# Study Guide: A Nanobody Against a Paenibacillus Cupin Protein

The target is a cupin type-2 domain-containing protein from Paenibacillus, and the sequence shown may be one domain of it. Cupins are built around a small barrel of beta strands.

Target sequence: MDIQHFSAGPHPHPYPNSPFTKKILFQEPGRVVFVLTFDPGQQLPVHKHPGACLYATLLEGAGTVYADGQGVEIAHGQAIRVSGEEEFSYRSREHSKSVLYVTLIQS

The binder is a nanobody, a single antibody domain that meets its target mainly through three loops, CDR1, CDR2 and CDR3.

Starting binder sequence: EVQLVESGGGLVQAGESLRLSCAASGSLSNSWEVGWYRQPPGKQREGVAAIGTDGSTYYAESVKGRFAISKANAKNTVYLQMNSLRPEDTAVYYCKVDEDWGDYWGQGTQVTVSS

Predicted starting complex, target first:
């Protein structure tokens, strides 16, 4: 059993105006688990995960998930599944930070 | 797995310029962020510059206006142009790639700036 700690508080940002921070919790062949932390209004850029499927849960805050350009509001406690063939992005609400718990699994 | 090889480091005098290159073994087109970190003698590794998938660039305050990051996706290469170098820029410079499956680091290239 391996336990990883992360904090939802301020993370060291190496650059002013960084869009978000990432902390990898577990990295294994064919799967990775990580946490994304967003300040209010920050965005994860649009990209794909070819050959994989993304599962995410919003642990804190609220924001908009985009899959192939279609946006859906999500809040604390809600989870999503996104196909690796869909363009995925996320934007934290303007007055809310977000903590997004992500598992990426190779199909 | 992405392998990264830095080059372009060396010894220069203050006020001079250097250009660092980071060659990746795989495509950088789908990376979330590619950037440069440095470790000055006796200090912790610190971020220098980064470029995101949308081409947005980010810089540490200490290098803003002097350093420029760029990416050539067709060559799988990231560049760091370092102008107006100062002795405090002396460090081992590391390339880092954030991609779908993890973070990858190069082995580093030494930059030494003498007064």
């Amino acid at each position: 059993m391996d336990i990883q700690h992360f904090s939802a508080g301020p993370h060291p940002h190496p650059y002013p105006n960084s869009p978000f921070t990432k902390k990898i919790l577990f990295q294994e062949p064919g799967r990775v688990v990580f946490v994304l932390t967003f300040d209010p209004g920050q965005q994860l850029p649009v990209h794909k995960h070819p050959g994989a499927c993304l599962y995410a849960t919003l642990l804190e805050g609220a924001g908009t998930v985009y899959a192939d350009g279609q946006g859906v509001e999500i809040a604390h406690g809600q989870a999503i599944r996104v196909s690796g063939e869909e363009e995925f992005s996320y934007r934290s609400r303007e007055h809310s930070k977000s903590v997004l718990y992500v598992t990426l699994i190779q199909s | 797995e992405v392998q990264l090889v830095e080059s372009g480091g060396g010894l220069v005098q203050a006020g001079e310029s250097l250009r660092l290159s980071c060659a990746a073994s795989g495509s950088l087109s789908n990376s979330w962020e590619v950037g440069w970190y440095r470790q000055p003698p006796g200090k912790q590794r610190e971020g220098v510059a980064a470029i995101g998938t949308d081409g947005s660039t980010y810089y540490a305050e200490s290098v803003k206006g002097r350093f420029a990051i760029s990416k050539a996706n067709a060559k799988n290469t990231v560049y760091l142009q370092m102008n107006s170098l100062r002795p405090e820029d002396t460090a081992v410079y590391y390339c880092k790639v954030d991609e779908d499956w993890g973070d990858y680091w190069g082995q580093g290239t030494q930059v030494t700036v003498s007064s």

Residues are numbered sequentially along each chain. The target's site combines strands and loops. The strands offer Phe20, Lys22, Ile24, Gln27, Arg31, Val32, Phe34, Ala52 and the stretch from Leu104 to Gln106. The loops offer the run from His13 to Pro19, along with Gly30 and the stretch from Leu44 to His47. It is a surface rich in proline and aromatic residues, with a few charged and polar groups among them. All the structures and all the verdicts on binding below are computed; none was measured in a laboratory.

Variant 1. Q: The starting binder has no reliable modelled pose, so the contacts of its Thr53 (CDR2) and Asp100 (CDR3) are unknown. What is the predicted effect of T53I with D100G on binding to the target?
A: Positive. The gain is plain, and both substitutions are carried forward. In the new model, the binder's Ile53 rests against the target's Pro45, while Gly100 makes slight contact with Val32, Phe34, His49 and Leu104. A likely reason is that both changes remove polarity beside a largely nonpolar patch, though the two are not separated.

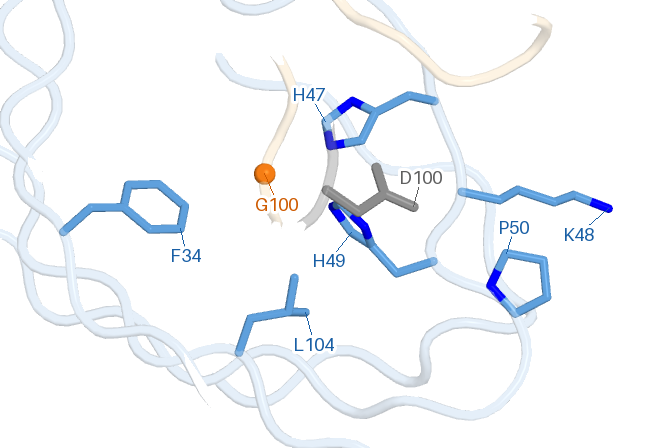
Close-up of D100G, with the old side chain gray, the new one orange and the target's residues, including Phe34, His47, His49 and Leu104, in blue. Only one of the repeated predictions is pictured each time, with dashes for its possible hydrogen bonds; the text follows the consensus of the predictions, so the two can differ.

Variant 2. Q: Gly102, in CDR3, forms a hydrogen bond from its backbone to the target's Lys22. If G102N were made, would predicted binding suffer?
A: Yes, binding would be expected to suffer, by a plain margin, and Gly102 stays. The model gives no trustworthy pose for Asn102, so the contacts cannot explain the result.

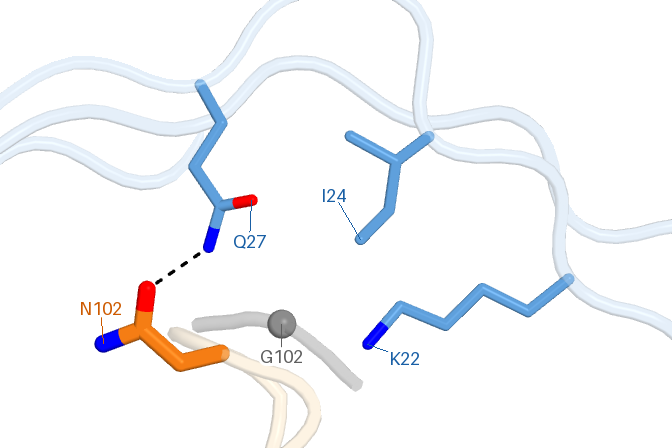
Close-up of G102N with the target's Lys22, Ile24 and Gln27.

Variant 3. Q: Glu99, in CDR3, also has a backbone hydrogen bond to the target's Lys22. Is the E99D variant predicted to bind the target more strongly?
A: Yes, it appears to bind much more strongly, and Asp99 joins the best design so far. Asp99 itself holds no steady contact. Elsewhere, Trp32 now lies against His49, Ile53 against His47 and Asp54 against Pro45. In exchange, Asn30 and Trp32 lose side-chain hydrogen bonds to Lys48 (its backbone) and His47, and Trp101 loses a backbone bond to Gln27. Aspartate keeps the charge on a shorter side chain, so the benefit is probably indirect, through the way the neighbouring residues settle.

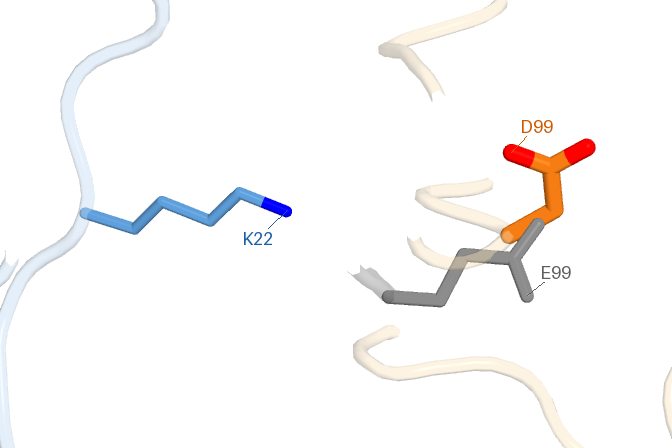
Close-up of E99D with the target's Lys22.

Variant 4. Q: Three substitutions come together: E33M in CDR1, G52F in CDR2 and G102N in CDR3. Glu33 only grazes the target's Tyr15, Gly52 has no steady contact, and Gly102 lightly touches Ile24 and Gln27. After all three, is the binder predicted to bind the target more or less avidly?
A: More avidly, it seems, by a plain margin, and all three are carried forward. The binder shifts on the target. Met33 and Phe52 both settle against Tyr15, Phe52 also meets Phe20 and Pro45, and Asn102 hydrogen-bonds to Gln27. Trp32 leaves Phe20, Lys22 and Phe34 for Pro45 and a hydrogen bond to Tyr15, while Tyr37 reaches His13. Larger nonpolar side chains probably suit Tyr15 and Pro45. G102N did poorly alone on an earlier design, so it earns no separate credit here.

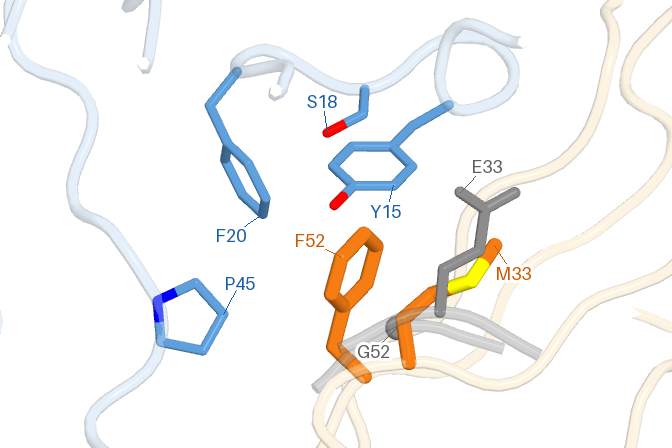
Close-up of G52F and E33M with the target's Tyr15, Ser18, Phe20 and Pro45.

Variant 5. Q: Ser56, in CDR2, grazes the target's Pro45, and Asp103, in CDR3, grazes Ile24 and Gln27. How would you characterise the predicted impact of S56H with D103N on the bound state?
A: The bound state is predicted to be strongly destabilised, and neither substitution is kept. His56 finds no steady contact and Asn103 keeps only a light touch on Ile24. The pose shifts: Trp32 gives up its hydrogen bond to Tyr15 and its place on Pro45, returning to Phe20, Lys22 and Phe34, and Tyr37 loses a hydrogen bond to the backbone of Pro14. The original contacts were too slight to explain so large a drop directly.

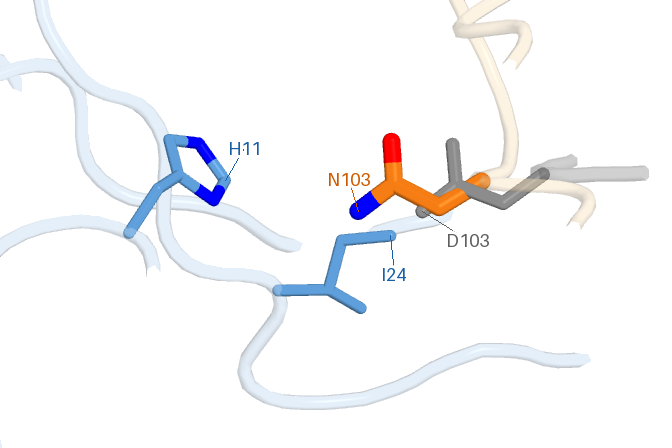
Close-up of D103N with the target's His11 and Ile24.

Variant 6. Q: Now D103N is made alone, replacing the same Asp103 that grazes the target's Ile24 and Gln27. What is its predicted effect on binding?
A: Negative, and by a large margin, so Asp103 stays. Asn103 grazes the same two residues, yet Trp32 again loses Tyr15 and Pro45, moving to Phe20. Tyr37 trades His13 for Tyr15, and Phe52 gains Pro19. On this design, D103N is enough by itself to cause a large predicted loss. The two side chains are close in size, so the missing negative charge is the likelier cause, though no contact shows how it acts.

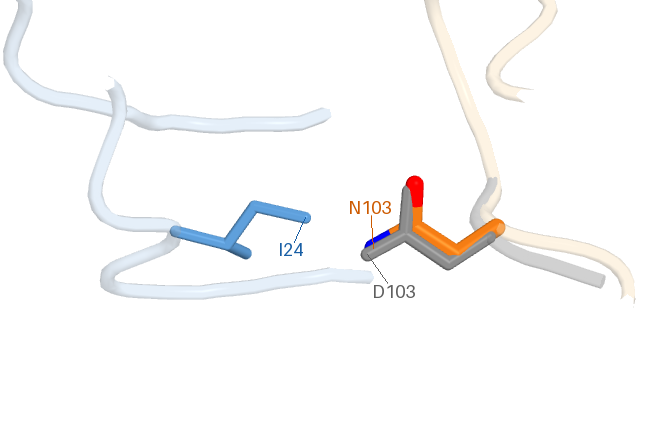
Close-up of D103N with the target's Ile24.

Variant 7. Q: Ile53 rests on the target's His47. Trp101, in CDR3, has a backbone hydrogen bond to Gln27 and lies against Gly30, Arg31, Ala52, Leu104, Ile105 and Gln106. If I53F and W101Q were made, would predicted binding suffer?
A: Yes, binding would be expected to suffer badly, and both old residues stay. No reliable pose remains. Glutamine is smaller than tryptophan and not aromatic, so it probably cannot cover so broad a surface, but the pair does not show how much of the loss belongs to I53F.

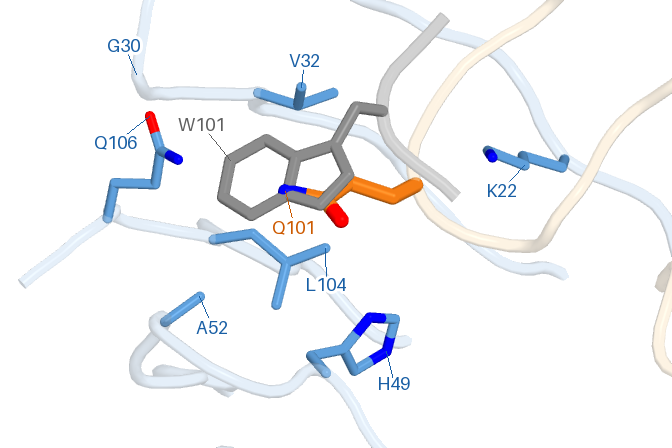
Close-up of W101Q with target residues including Gly30, Val32, Ala52, Leu104 and Gln106.

Variant 8. Q: Four CDR2 residues change at once: F52L, I53V, D54S and Y58I. Phe52 meets the target's Tyr15, Phe20 and Pro45; Ile53 meets His47; Asp54 meets Pro45; Tyr58 covers Asn17, Ser18 and Pro19. Is this variant predicted to bind more strongly?
A: No, it appears to bind far more weakly, and the best design so far is unchanged. The pose shifts. Leu52 reaches only Pro19, Val53 moves to Pro45, Ser54 has no steady contact and Ile58 turns to Tyr15. Trp32 loses its bond to Tyr15, and Tyr37 loses His13. Trading two aromatic side chains for smaller aliphatic ones probably costs contact area, though no single substitution can be blamed.

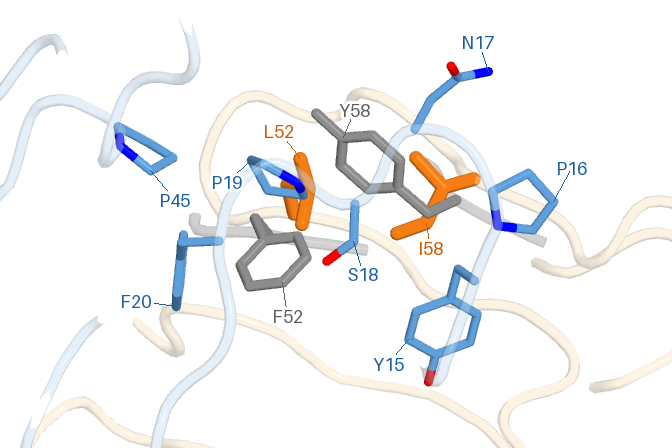
Close-up of Y58I and F52L with the target's Tyr15, Asn17, Ser18, Pro19, Phe20 and Pro45.

Variant 9. Q: A50S, D54S and Y58L in CDR2 are combined with D98S in CDR3. Ala50 rests on the target's Pro16, Asp54 on Pro45, and Tyr58 on Asn17, Ser18 and Pro19. Asp98 hydrogen-bonds to Tyr15 and forms a salt bridge with Lys22. After these changes, is binding predicted to be more or less avid?
A: Less avid, it seems, by a wide margin, and none of the four is kept. The model finds no dependable pose. Serine has no charge with which to pair with Lys22, so D98S is a plausible contributor, but the four are not separated.

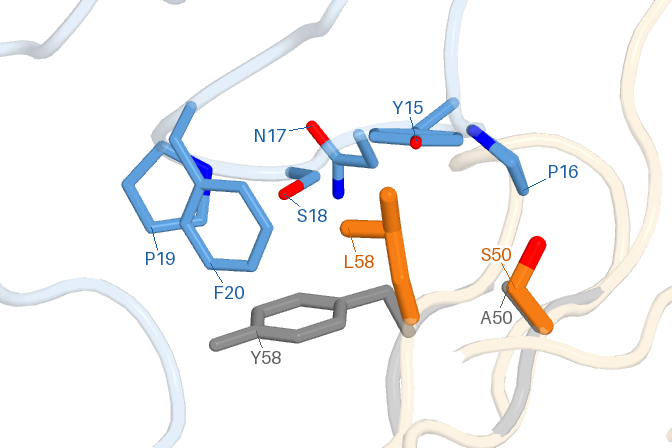
Close-up of Y58L and A50S, laid onto the earlier design's pose, with the target's Tyr15, Pro16, Asn17, Ser18, Pro19 and Phe20.

Variant 10. Q: W101R replaces the tryptophan that spans the target from Gly30 and Arg31 to Ala52 and Leu104 through Gln106, with its backbone bonded to Gln27. D103T replaces the aspartate grazing Ile24 and Gln27. How would you characterise the predicted impact on the bound state?
A: The bound state is predicted to be strongly destabilised, and both substitutions are dropped. Again there is no reliable pose. Arginine would bring positive charge close to the target's own Arg31, a likely handicap, although D103T may share the blame.

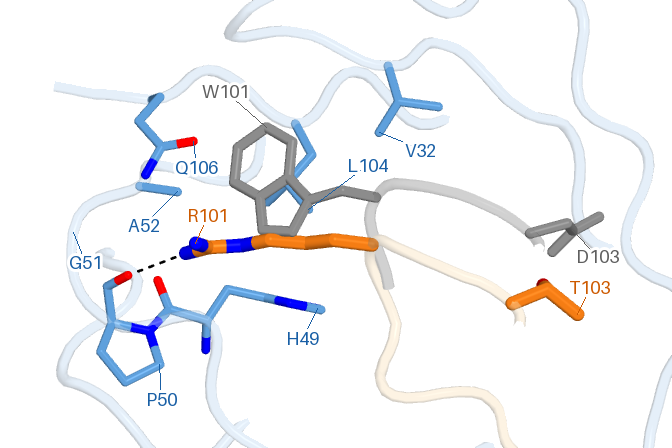
Close-up of W101R and D103T with target residues including Val32, Ala52, Leu104 and Gln106.

Variant 11. Q: F52Q, I53T and Y58V in CDR2 join N102S in CDR3. Phe52 meets the target's Tyr15, Phe20 and Pro45; Ile53 meets His47; Tyr58 covers Asn17, Ser18 and Pro19; Asn102 hydrogen-bonds to Gln27. What is the predicted effect on binding?
A: Negative, and strongly so; the best design so far stands. Ser102 keeps the bond to Gln27, so that contact is not what fails. Gln52 holds Pro45 and gains Pro19 but loses Tyr15 and Phe20. Thr53 only brushes Val46 and His47, and Val58 only brushes Tyr58's old partners. The pose shifts, with Trp32 leaving Tyr15 and Pro45 for Phe34 and Leu36. Smaller or more polar side chains in CDR2 probably grip this surface less well.

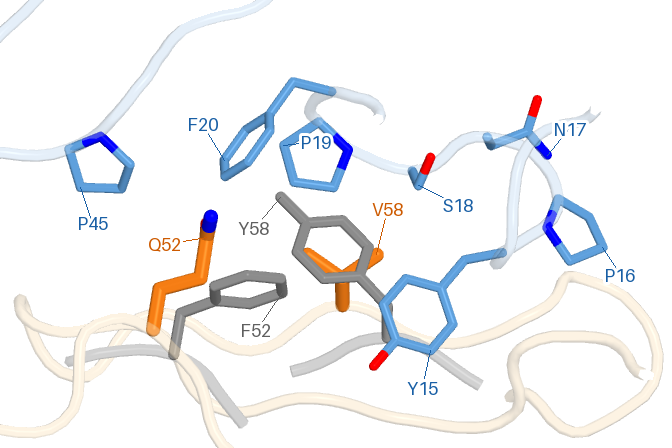
Close-up of Y58V and F52Q with the target's Tyr15, Asn17, Ser18, Pro19, Phe20 and Pro45.

Variant 12. Q: Phe52 lies against the target's Tyr15, Phe20 and Pro45. If F52Y were made alone, would predicted binding suffer?
A: Yes, binding would be expected to suffer greatly, and Phe52 stays. Tyr52 keeps Phe20 and Pro45 but exchanges Tyr15 for Pro19. Trp32 loses its hydrogen bond to Tyr15, and Tyr37 loses both His13 and its bond to the backbone of Pro14. The only chemical difference is an added hydroxyl, so its polarity or bulk is probably unwelcome here.

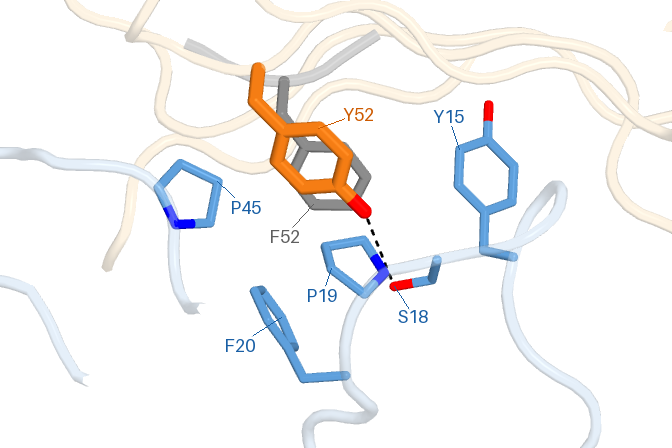
Close-up of F52Y with the target's Tyr15, Ser18, Pro19, Phe20 and Pro45.

Variant 13. Q: S31I in CDR1, S56H in CDR2, and N102R with D103N in CDR3 are made together. Ser31 has no steady contact, Ser56 grazes the target's Pro45, Asn102 hydrogen-bonds to Gln27, and Asp103 grazes Ile24 and Gln27. Is this variant predicted to bind more strongly?
A: Yes, it appears to bind more strongly, by a plain margin, and all four are carried forward. Arg102 lies against Gln27 in place of the hydrogen bond, Asn103 grazes only Ile24, and Ile31 and His56 hold no steady contact. Trp101 leaves Gly30. D103N was costly both alone and with S56H, so S31I, N102R or the two together probably offset that cost; the contacts do not show which.

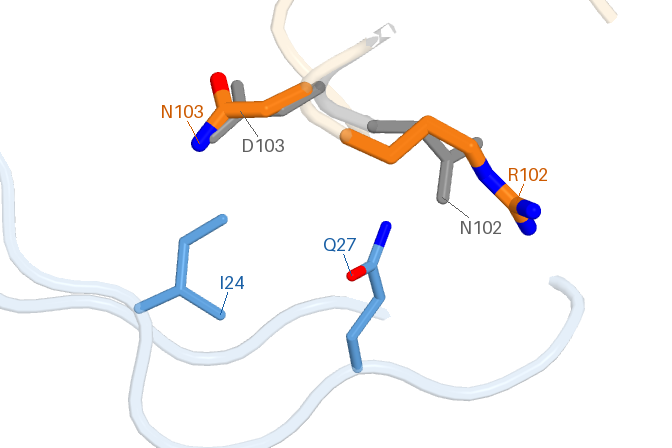
Close-up of N102R and D103N with the target's Ile24 and Gln27.

Variant 14. Q: Ala50 rests on the target's Pro16, and Tyr58 on Asn17, Ser18 and Pro19. After A50G and Y58L, is the binder predicted to bind more or less avidly?
A: Less avidly, it seems, and by a large margin, so both old residues remain. Leu58 keeps all three partners and adds Tyr15, but Gly50 only grazes Tyr15. Trp32 swaps its bond to Tyr15 for contact with Phe20, Tyr37 leaves His13 and the backbone of Pro14 for Tyr15, and Trp101 regains Gly30. Glycine lacks the small side chain that met Pro16, which may contribute.

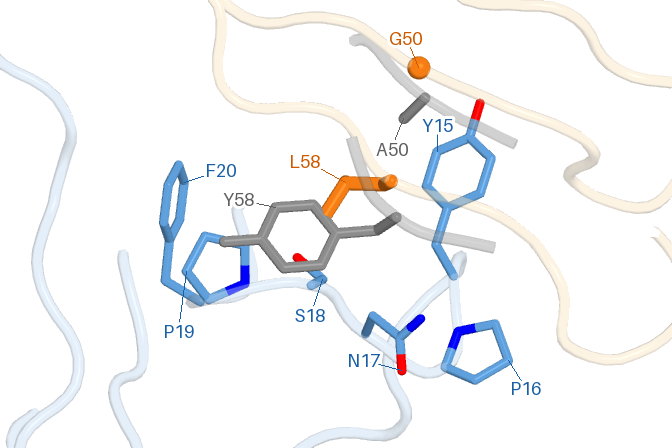
Close-up of Y58L and A50G with the target's Tyr15, Pro16, Asn17, Ser18, Pro19 and Phe20.

Variant 15. Q: Y58T and Y59L in CDR2 are combined with K96L and G100W in CDR3. Tyr58 covers the target's Asn17, Ser18 and Pro19; Tyr59 has a backbone hydrogen bond to Asn17; Lys96 grazes His13 and Tyr15; Gly100 grazes Lys22, Val32, Phe34 and Leu104. How would you characterise the predicted impact on the bound state?
A: The bound state is predicted to be essentially unaltered, and with no clear gain the best design so far is kept. Trp100 makes many contacts, lying against Lys22, Phe34, Leu36, Leu44, His47 and His49, with hydrogen bonds to His47 and, through its backbone, to Lys22. Thr58 keeps Asn17 and Ser18 and bonds to the backbone of Pro16, and Leu59 keeps the backbone bond to Asn17. Leu96 loses its light contacts, and Phe52 loses Pro45. Perhaps gains and losses cancel; the contacts alone do not settle it.

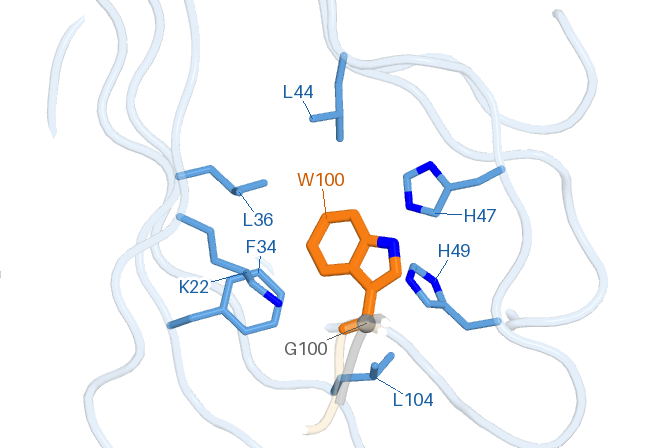
Close-up of G100W with target residues including Lys22, Phe34, Leu36, Leu44, His47 and His49.

Variant 16. Q: Y58F and Y59V in CDR2 join R102K in CDR3. Tyr58 covers the target's Asn17, Ser18 and Pro19, Tyr59 has its backbone bond to Asn17, and Arg102 lies against Gln27. What is the predicted effect on binding?
A: Negative, by a wide margin, and none of the three is kept. Phe58 and Lys102 keep their predecessors' partners. Val59, however, loses the bond to Asn17 and merely grazes Pro16. Trp32 and Tyr37 also lose their hydrogen bonds to Tyr15 and to the backbone of Pro14. The missing bond at position 59 is the clearest local change and a plausible contributor.

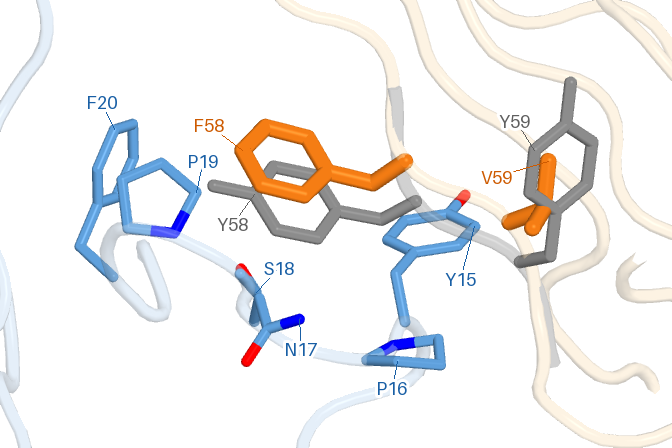
Close-up of Y58F and Y59V with the target's Tyr15, Pro16, Asn17, Ser18, Pro19 and Phe20.

Variant 17. Q: The same two tyrosines change again, this time by Y58D and Y59F. Tyr58 rests on the target's Asn17, Ser18 and Pro19, and Tyr59's backbone bonds to Asn17. If both were made, would predicted binding suffer?
A: Yes, binding would be expected to suffer severely, and both tyrosines stay. Asp58 does form hydrogen bonds to Asn17 and to the backbone of Asn17 and Ser18, but it loses Pro19. Phe59 loses the backbone bond and only grazes Pro16. The pose shifts, and Trp32 leaves Tyr15 and Pro45. A small charged side chain probably cannot replace tyrosine's broad contact, even with new hydrogen bonds.

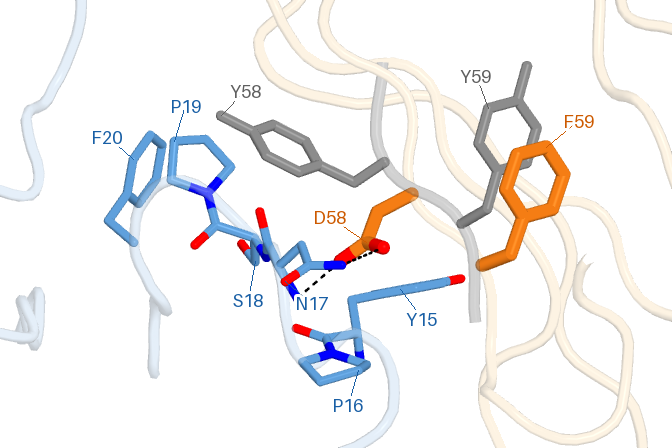
Close-up of Y58D and Y59F with the target's Tyr15, Pro16, Asn17, Ser18 and Pro19.

Variant 18. Q: Asp54 lies against the target's Pro45, and Tyr59 has its backbone bond to Asn17. Is the variant with D54L and Y59R predicted to bind more strongly?
A: No, it appears to bind far more weakly, and neither substitution is kept. With no reliable pose, the contacts cannot say which one does the harm, or how.

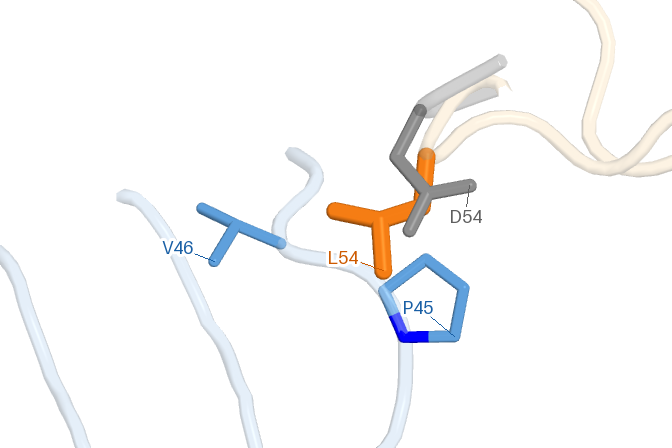
Close-up of D54L, laid onto the earlier design's pose, with the target's Pro45 and Val46.

The overall best design is variant 13, predicted to bind far better than the starting binder, with a confidently modelled interface.

Final binder sequence: EVQLVESGGGLVQAGESLRLSCAASGSLSNIWMVGWYRQPPGKQREGVAAIFIDGHTYYAESVKGRFAISKANAKNTVYLQMNSLRPEDTAVYYCKVDDGWRNYWGQGTQVTVSS

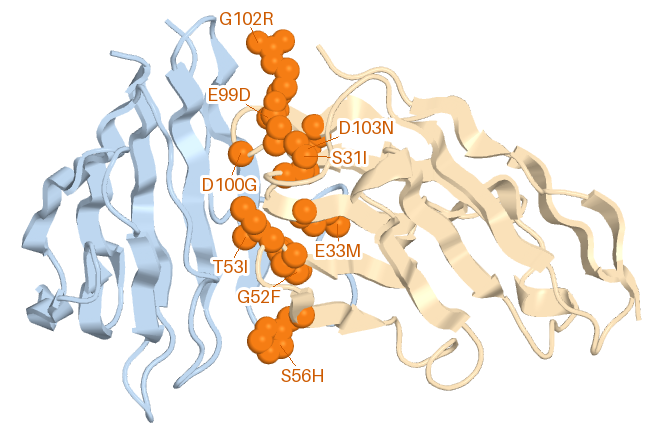
The whole final complex, with the target pale blue, the binder pale orange and the side chains that differ from the start shown as orange spheres.

What does this target want from a binder? The predictions favor a broad aromatic and nonpolar surface, pinned by a few polar contacts. In CDR3, Trp101 covers Arg31, Val32, Ala52 and the stretch from Leu104 to Gln106; glutamine and arginine both fared badly there, though always with a second change. Asp98 pairs with Lys22 and bonds to Tyr15, so a negative charge looks worth keeping.

In CDR2, position 52 favors phenylalanine. Even tyrosine, tested alone, costs a great deal, and leucine and glutamine failed in company. Ile53 and Asp54 are best left in place, as is the small Ala50 beside Pro16, though none was tested alone. Tyr58 suits the Asn17 to Pro19 loop; threonine was tolerated once among other changes, while every other replacement came with a large loss. At position 59, the backbone bond to Asn17 seems to matter more than the side chain: leucine kept it and binding held, while valine and phenylalanine lost it and binding fell.

In CDR1, Trp32 is a useful signal. From variant 5 onward, every much weaker variant with a readable pose had lost its hydrogen bond to Tyr15. Met33 adds nonpolar contact with the same residue.

Positions 102 and 103 depend on context. D103N was harmful alone, yet it sits in the best design beside Arg102 and Ile31, so such changes are better judged together. The predictions advise against shrinking CDR2's aromatic residues, replacing Trp101 with a polar or charged side chain, or counting new contacts as proof of gain.